Designing a minibinder against a Novosphingobium globin

The target is a globin from Novosphingobium, with the sequence: MADERLGLIERGLERAAEQLGDITPLVMAAFYARFPDARASFVHHASWHPERLEAEMVDNALYCAMTWFQRRSEIEIIFDQSVPHHQHTLKIPPEWYGGLIEATLDVLEPTVPVDAGEERAAWAALRAGLLDRIASNANV

The starting binder is: MTIKELRKQLADLRRKFEEVEEEYADSDDEDILEALEDMEDKLEEIEELIDNPPDDSPSKDKVKFYLNIMKIRIKVLERRA

Structure prediction before any mutation:
Amino acid sequence: MADERLGLIERGLERAAEQLGDITPLVMAAFYARFPDARASFVHHASWHPERLEAEMVDNALYCAMTWFQRRSEIEIIFDQSVPHHQHTLKIPPEWYGGLIEATLDVLEPTVPVDAGEERAAWAALRAGLLDRIASNANV
Amino acid sequence: MTIKELRKQLADLRRKFEEVEEEYADSDDEDILEALEDMEDKLEEIEELIDNPPDDSPSKDKVKFYLNIMKIRIKVLERRA
Repeated sequence: MADERLGLIERGLERAAEQLGDITPLVMAAFYARFPDARASFVHHASWHPERLEAEMVDNALYCAMTWFQRRSEIEIIFDQSVPHHQHTLKIPPEWYGGLIEATLDVLEPTVPVDAGEERAAWAALRAGLLDRIASNANV
Repeated sequence: MTIKELRKQLADLRRKFEEVEEEYADSDDEDILEALEDMEDKLEEIEELIDNPPDDSPSKDKVKFYLNIMKIRIKVLERRA
């Protein structure tokens, strides 16, 4: 069927769970290394308990990864509505959205075996599609 | 996260999964039906990991991420319905 790449992504996530366990701390460490000011902002907005916010952000990144190939238009609508809203209402820079997606993929993609070329291509297409859509909405 | 919290998350996910299964009860989409069977199998595997954790594995972190993956799979199917 047309969603074989979704199956590859789902298999990759299960492999990552086996290898890495809970990825949220890994993703947030990678994200904060690029965007150190974001940590202070999230601690302030979450009343000094950012763990739930961090989990929600990683969950949203995973949701995007699991829906892009089958329901791309839904993700495009979410980005079209959420990125400008958060940028204007919550003062969240659009590059933090892209950075979080990038950090999530940076944690997951190294778990892909070297000989899994179709899966690696699916992750690359996913990365390119999501980041391009976020960049397209950054100036709205 | 405690074992009791993991069991509660699993129970909540099973309830939501059963609601999704009912929404697709009349579906003839083979890919969806196969996904539903795989998800049921995975929920059983997660329950087994909680009930009988391997001696030498940090199973709580793996279970937490497996539960999170399952939560998202359920959400995807809910929104397709």

Every structure and outcome here comes from prediction, and nothing about binding has been measured.

1. Q: What does I72Q, in the binder's third helix, do? A: Predicted binding is about the same. I72 lies against the target's D59, L62, Y63 and M66, and glutamine keeps all but D59, perhaps being long enough to cover the largely nonpolar patch. The starting binder remains the working design.

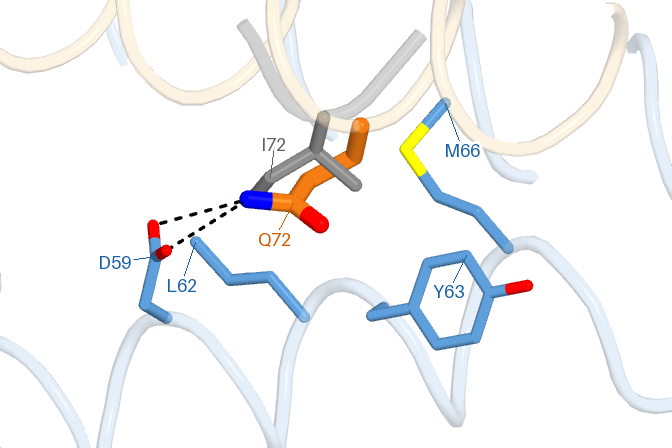
I72Q beside target D59, L62, Y63 and M66, with the old side chain gray, the new one orange and target residues blue. Each close-up shows one of several predicted models, with close polar atoms joined by dashes; the text goes by what most predictions agree on, which may be fewer bonds.

2. Q: How does K62R+I69L, in the same helix, fare? A: The mutant is a poorer predicted binder and is dropped. K62 forms a salt bridge with the target's E18, and I69 touches the target's L13. Both replacements are conservative, yet the mutant cannot be placed reliably on the target, so contacts offer no explanation.

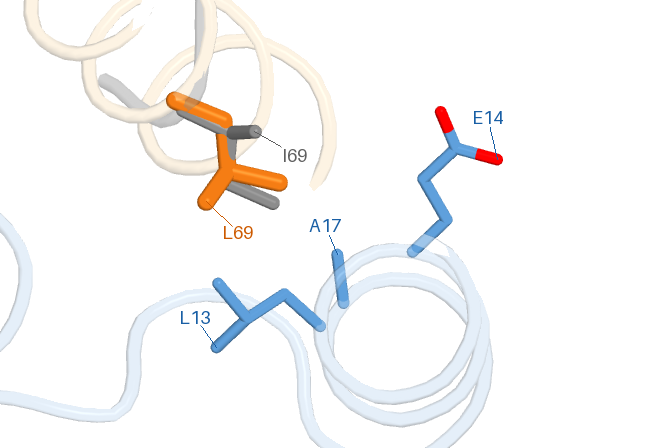
I69L with target L13, E14 and A17.

3. Q: What happens with F65M, also in the third helix? A: It gives a far better predicted binder, which becomes the working design. The phenylalanine sits against the target's A16, A17, G21, I23 and L62. Methionine gives up A16 and L62 and adds D22, while binder K62 gains a hydrogen bond to the backbone of target E18. A flexible chain may fit this surface more easily than a rigid ring.

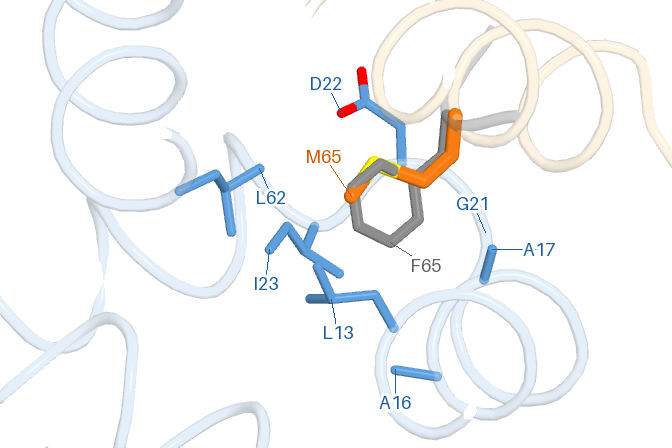
F65M among target A16, A17, G21, D22, I23 and L62.

4. Q: What comes of D61R+M65V? A: Predicted binding is far poorer, and the mutant is discarded. Binder D61 touches the target's G21 and D22 and makes a backbone hydrogen bond with D22, close to where M65 rests. No dependable pose emerges for the mutant. Valine is short and a weak helix former, but its effect cannot be separated from the arginine's.

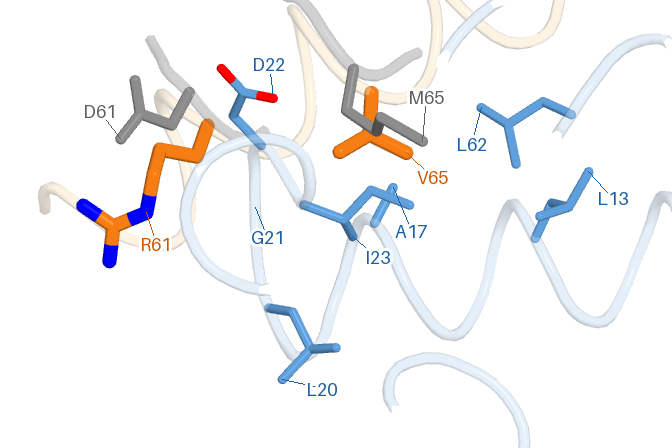
D61R+M65V laid onto the earlier design's pose, near target A17, G21, D22 and I23.

5. Q: And R80E, at the end of the third helix? A: This is a far poorer predicted binder, so R80 stays. The arginine hydrogen-bonds to the target's Q70 and lies against the target's R71 despite their like charges. Glutamate still touches R71 but forms no salt bridge and loses the Q70 bond, and binder M65 loses contact with target D22. These losses may contribute, though they hardly explain so large a drop.

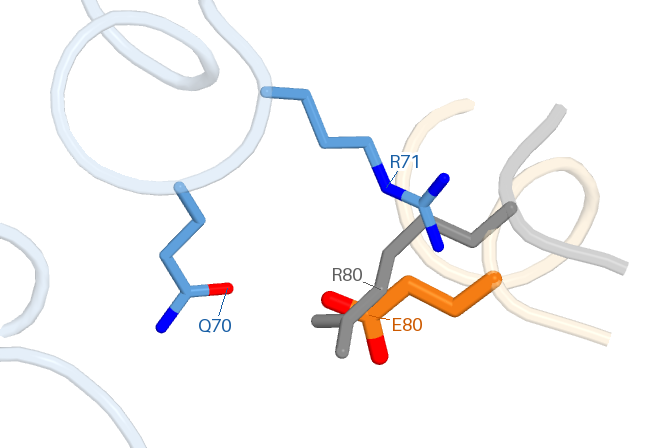
R80E next to target Q70 and R71.

6. Q: What is the effect of M65A+K71I? A: The result is a far poorer predicted binder, with no trustworthy pose, and it is set aside. Alanine removes most of the side chain that covers the target's A17, G21, D22 and I23. Isoleucine cannot make the salt bridge from binder K71 to target D59. Either loss could be responsible.

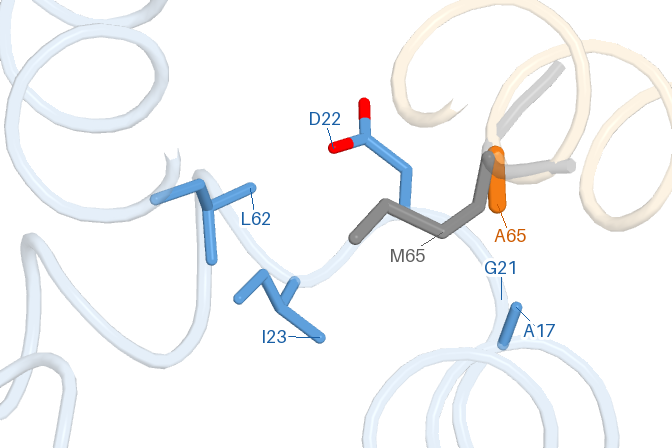
M65A facing target A17, G21, D22, I23 and L62.

7. Q: What does I69L do alone? A: It makes an equally good predicted binder, and the working design keeps I69. Leucine retains the contact with the target's L13 and also reaches the target's M66. This greasy spot appears to accept either isomer.

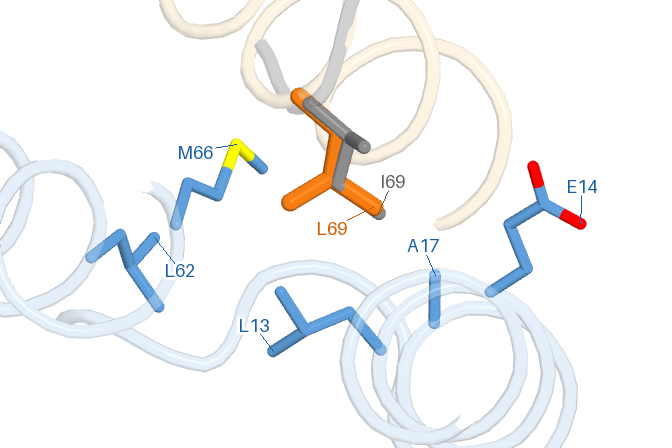
I69L near target L13, L62 and M66.

8. Q: How does K64H+R73K compare? A: It is a far poorer predicted binder and goes no further. Histidine turns binder K64's salt bridge with target D22 into a hydrogen bond. Lysine at 73 still touches the target's E10 and M66, but its salt bridge moves from E10 to E14. Binder K62 also loses its bridge to target E18. Weaker pairing with this acidic surface is a plausible cause, though neither replacement can be singled out.

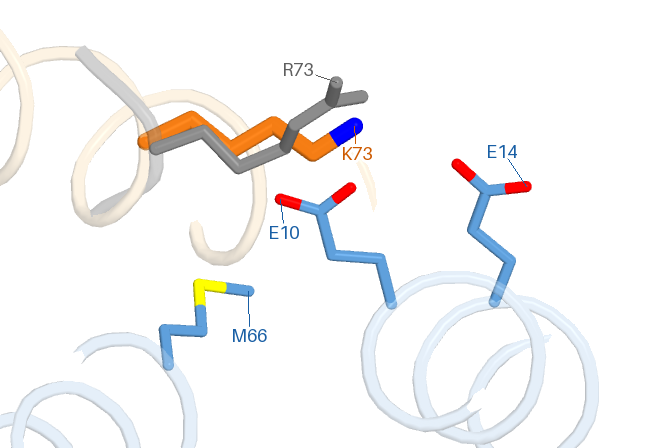
R73K with target E10, E14 and M66.

9. Q: What about Y66I+V76Y? A: Predicted binding becomes far poorer, and neither replacement is kept. Binder Y66 touches the target's A17 and hydrogen-bonds to its E18, while V76 nestles against the target's Y63 and T67. Isoleucine lacks the hydroxyl, and tyrosine may crowd the valine's space, but the mutant's position is too uncertain to tell.

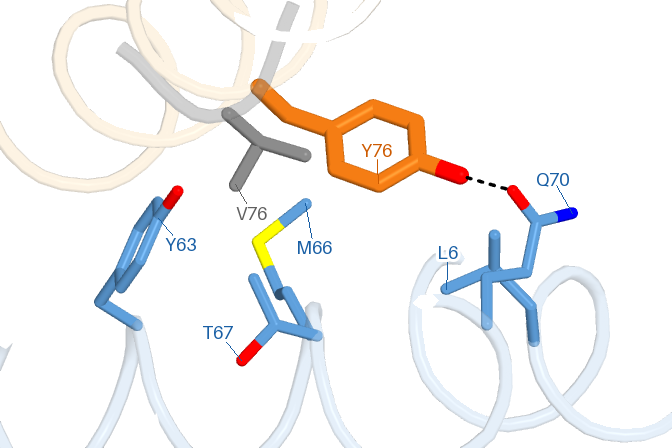
V76Y beside target Y63, M66, T67 and Q70.

10. Q: Where does M65Q+Y66L lead? A: It yields a better predicted binder, and both replacements enter the working design. Glutamine stays against the target's A17, G21 and I23, though not D22. Leucine gives up the tyrosine's hydrogen bond to target E18 and touches E14 as well as A17. Glutamine offers methionine's reach with a polar tip, which may suit the nearby target backbone, but the gain belongs to the pair.

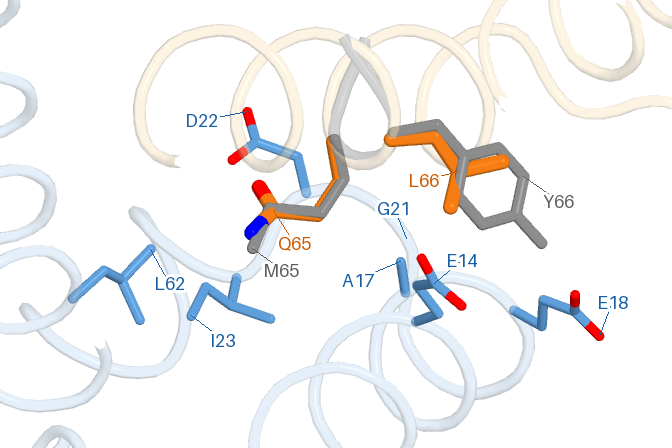
M65Q+Y66L with target E14, A17, E18, G21 and I23.

11. Q: What follows from D61S+N68R? A: The mutant is a better predicted binder and takes over as the working design. Serine removes a negative charge beside the target's D22, keeps the backbone hydrogen bond and adds another to that residue's backbone. Binder N68 only hydrogen-bonds to target D59. Arginine instead forms salt bridges with the target's D22 and D59, hydrogen-bonds to T24 and the A55 backbone, and rests on V58 and L62. Binder Q65 also gains a bond to the backbone of target I23. Both replacements plausibly suit this acidic region.

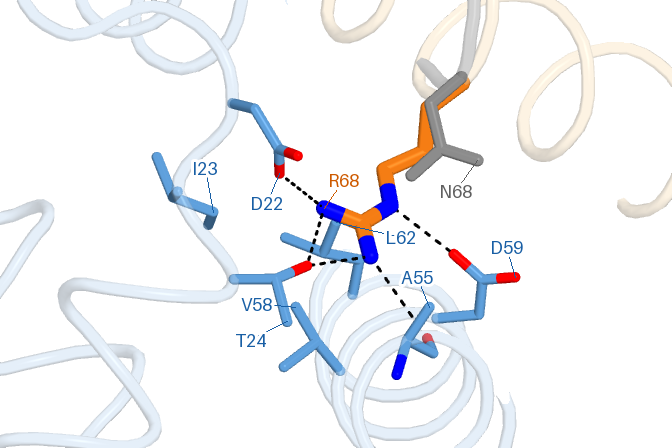
N68R among target D22, T24, A55, V58, D59 and L62.

12. Q: How does I69L behave in this setting? A: Predicted binding is essentially unchanged, and I69 stays. Leucine touches the target's E14 and M66 in addition to L13, yet the wider contact brings no evident benefit.

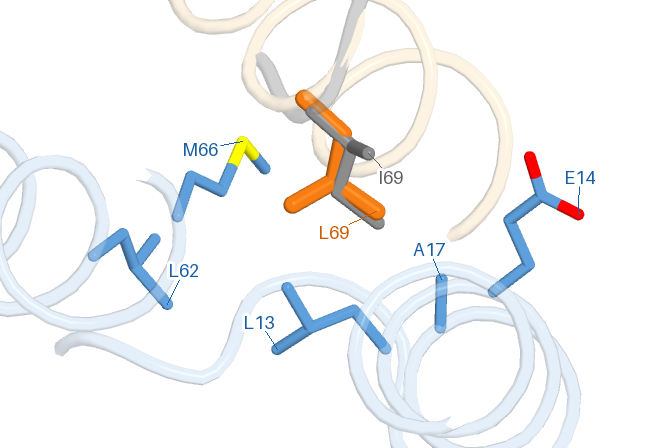
I69L near target L13, E14 and M66.

13. Q: What does K62R+I69L do now? A: It is neither a better nor a poorer predicted binder, and is not adopted. Arginine touches the target's E18 without the lysine's salt bridge, and leucine again meets the target's L13, E14 and M66. The same pair hurt the starting binder, so its effect seems to depend on the surrounding sequence.

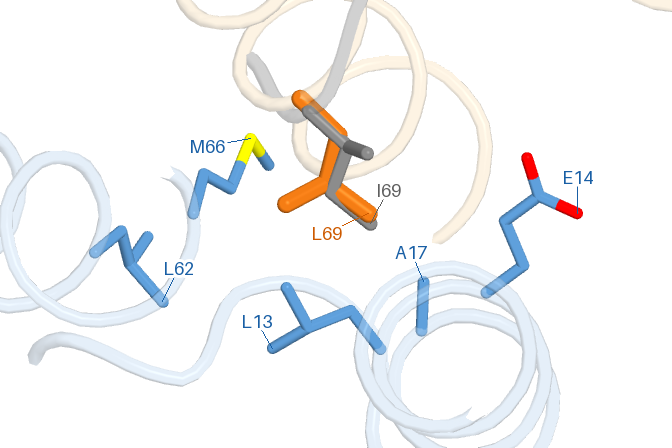
I69L with target L13, E14, A17, L62 and M66.

14. Q: Does R14K, in the binder's first helix, matter? A: Predicted binding holds level, and the working design keeps R14. Neither side chain makes a lasting contact with the target, and the charge is preserved, which probably explains the result.

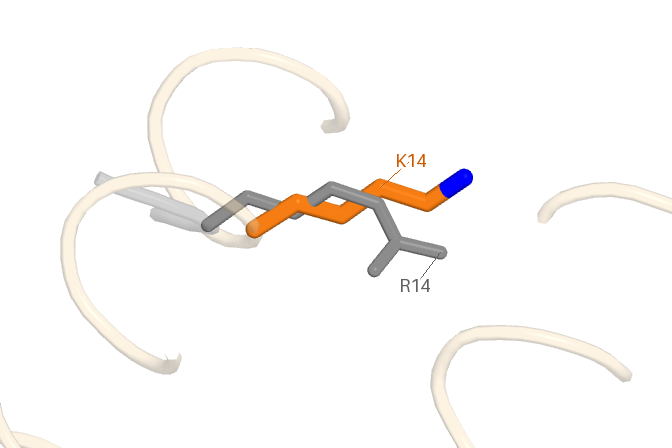
R14K, with no target residue close enough to be drawn.

15. Q: What results from I69L+R73E? A: A far poorer predicted binder, which is rejected. Binder R73 forms salt bridges with the target's E10 and E14, whereas glutamate keeps only the contact with target M66. L69 still touches target L13, but the binder shifts, and D31 in its second helix loses a hydrogen bond to the backbone of target A2. Since I69L alone is neutral, the likely cause is placing a negative charge beside the target's glutamates.

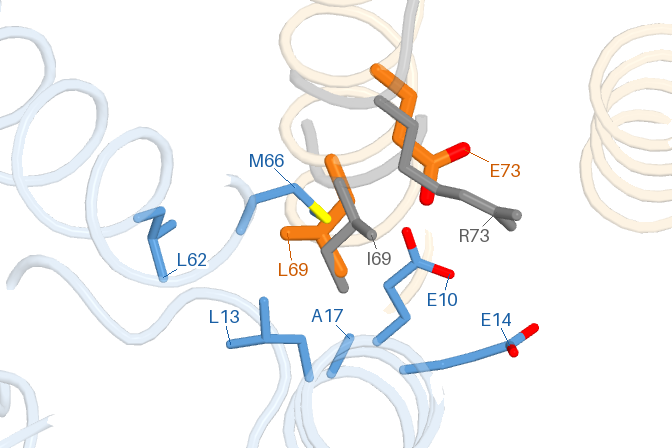
I69L+R73E facing target E10, L13, E14 and M66.

16. Q: What does R68L do? A: It makes a poorer predicted binder, so R68 is retained. Leucine touches the target's D59 and L62 but loses all the arginine's salt bridges and hydrogen bonds. This isolated replacement suggests that the polar network matters and that nonpolar contact cannot stand in for it.

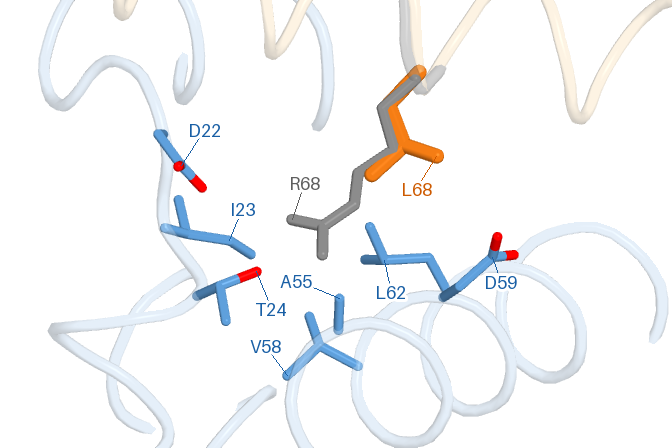
R68L among target D22, T24, A55, V58, D59 and L62.

The best design overall is mutant 11, which carries D61S+F65Q+Y66L+N68R relative to the start. It is a far better predicted binder than the starting one, with a confidently modelled interface. Its sequence is: MTIKELRKQLADLRRKFEEVEEEYADSDDEDILEALEDMEDKLEEIEELIDNPPDDSPSKSKVKQLLRIMKIRIKVLERRA

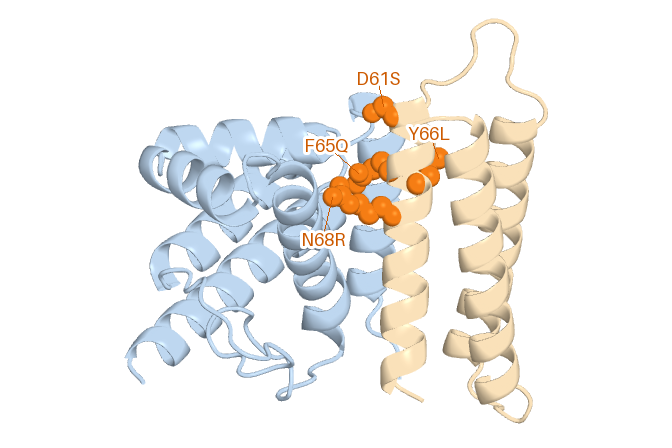
The whole final complex, with the target pale blue, the binder pale orange and side chains that differ from the start as orange spheres.

The predictions favor a binder whose third helix meets the target's acidic residues with positive side chains. Binder R68 spans target D22 and D59, and R73 pairs with target E10 and E14. Binder K64, K71 and K62 add bridges to target D22, D59 and E18 respectively, and K42 in the second helix also reaches E14.

Between these charges, the models favor a flexible, unbranched residue at binder position 65, with glutamine alongside L66 and the small, neutral S61 in the best design. Position 69 takes isoleucine or leucine against target L13. Binder I72 and V76 cover the surface around target Y63, and position 72 tolerates glutamine.

The predictions disfavor leucine at 68 and glutamate at 73 or 80. Shortening residue 65, replacing K64 or K71, and enlarging V76 also call for caution, although each fares poorly only in company with another replacement and is never tested alone.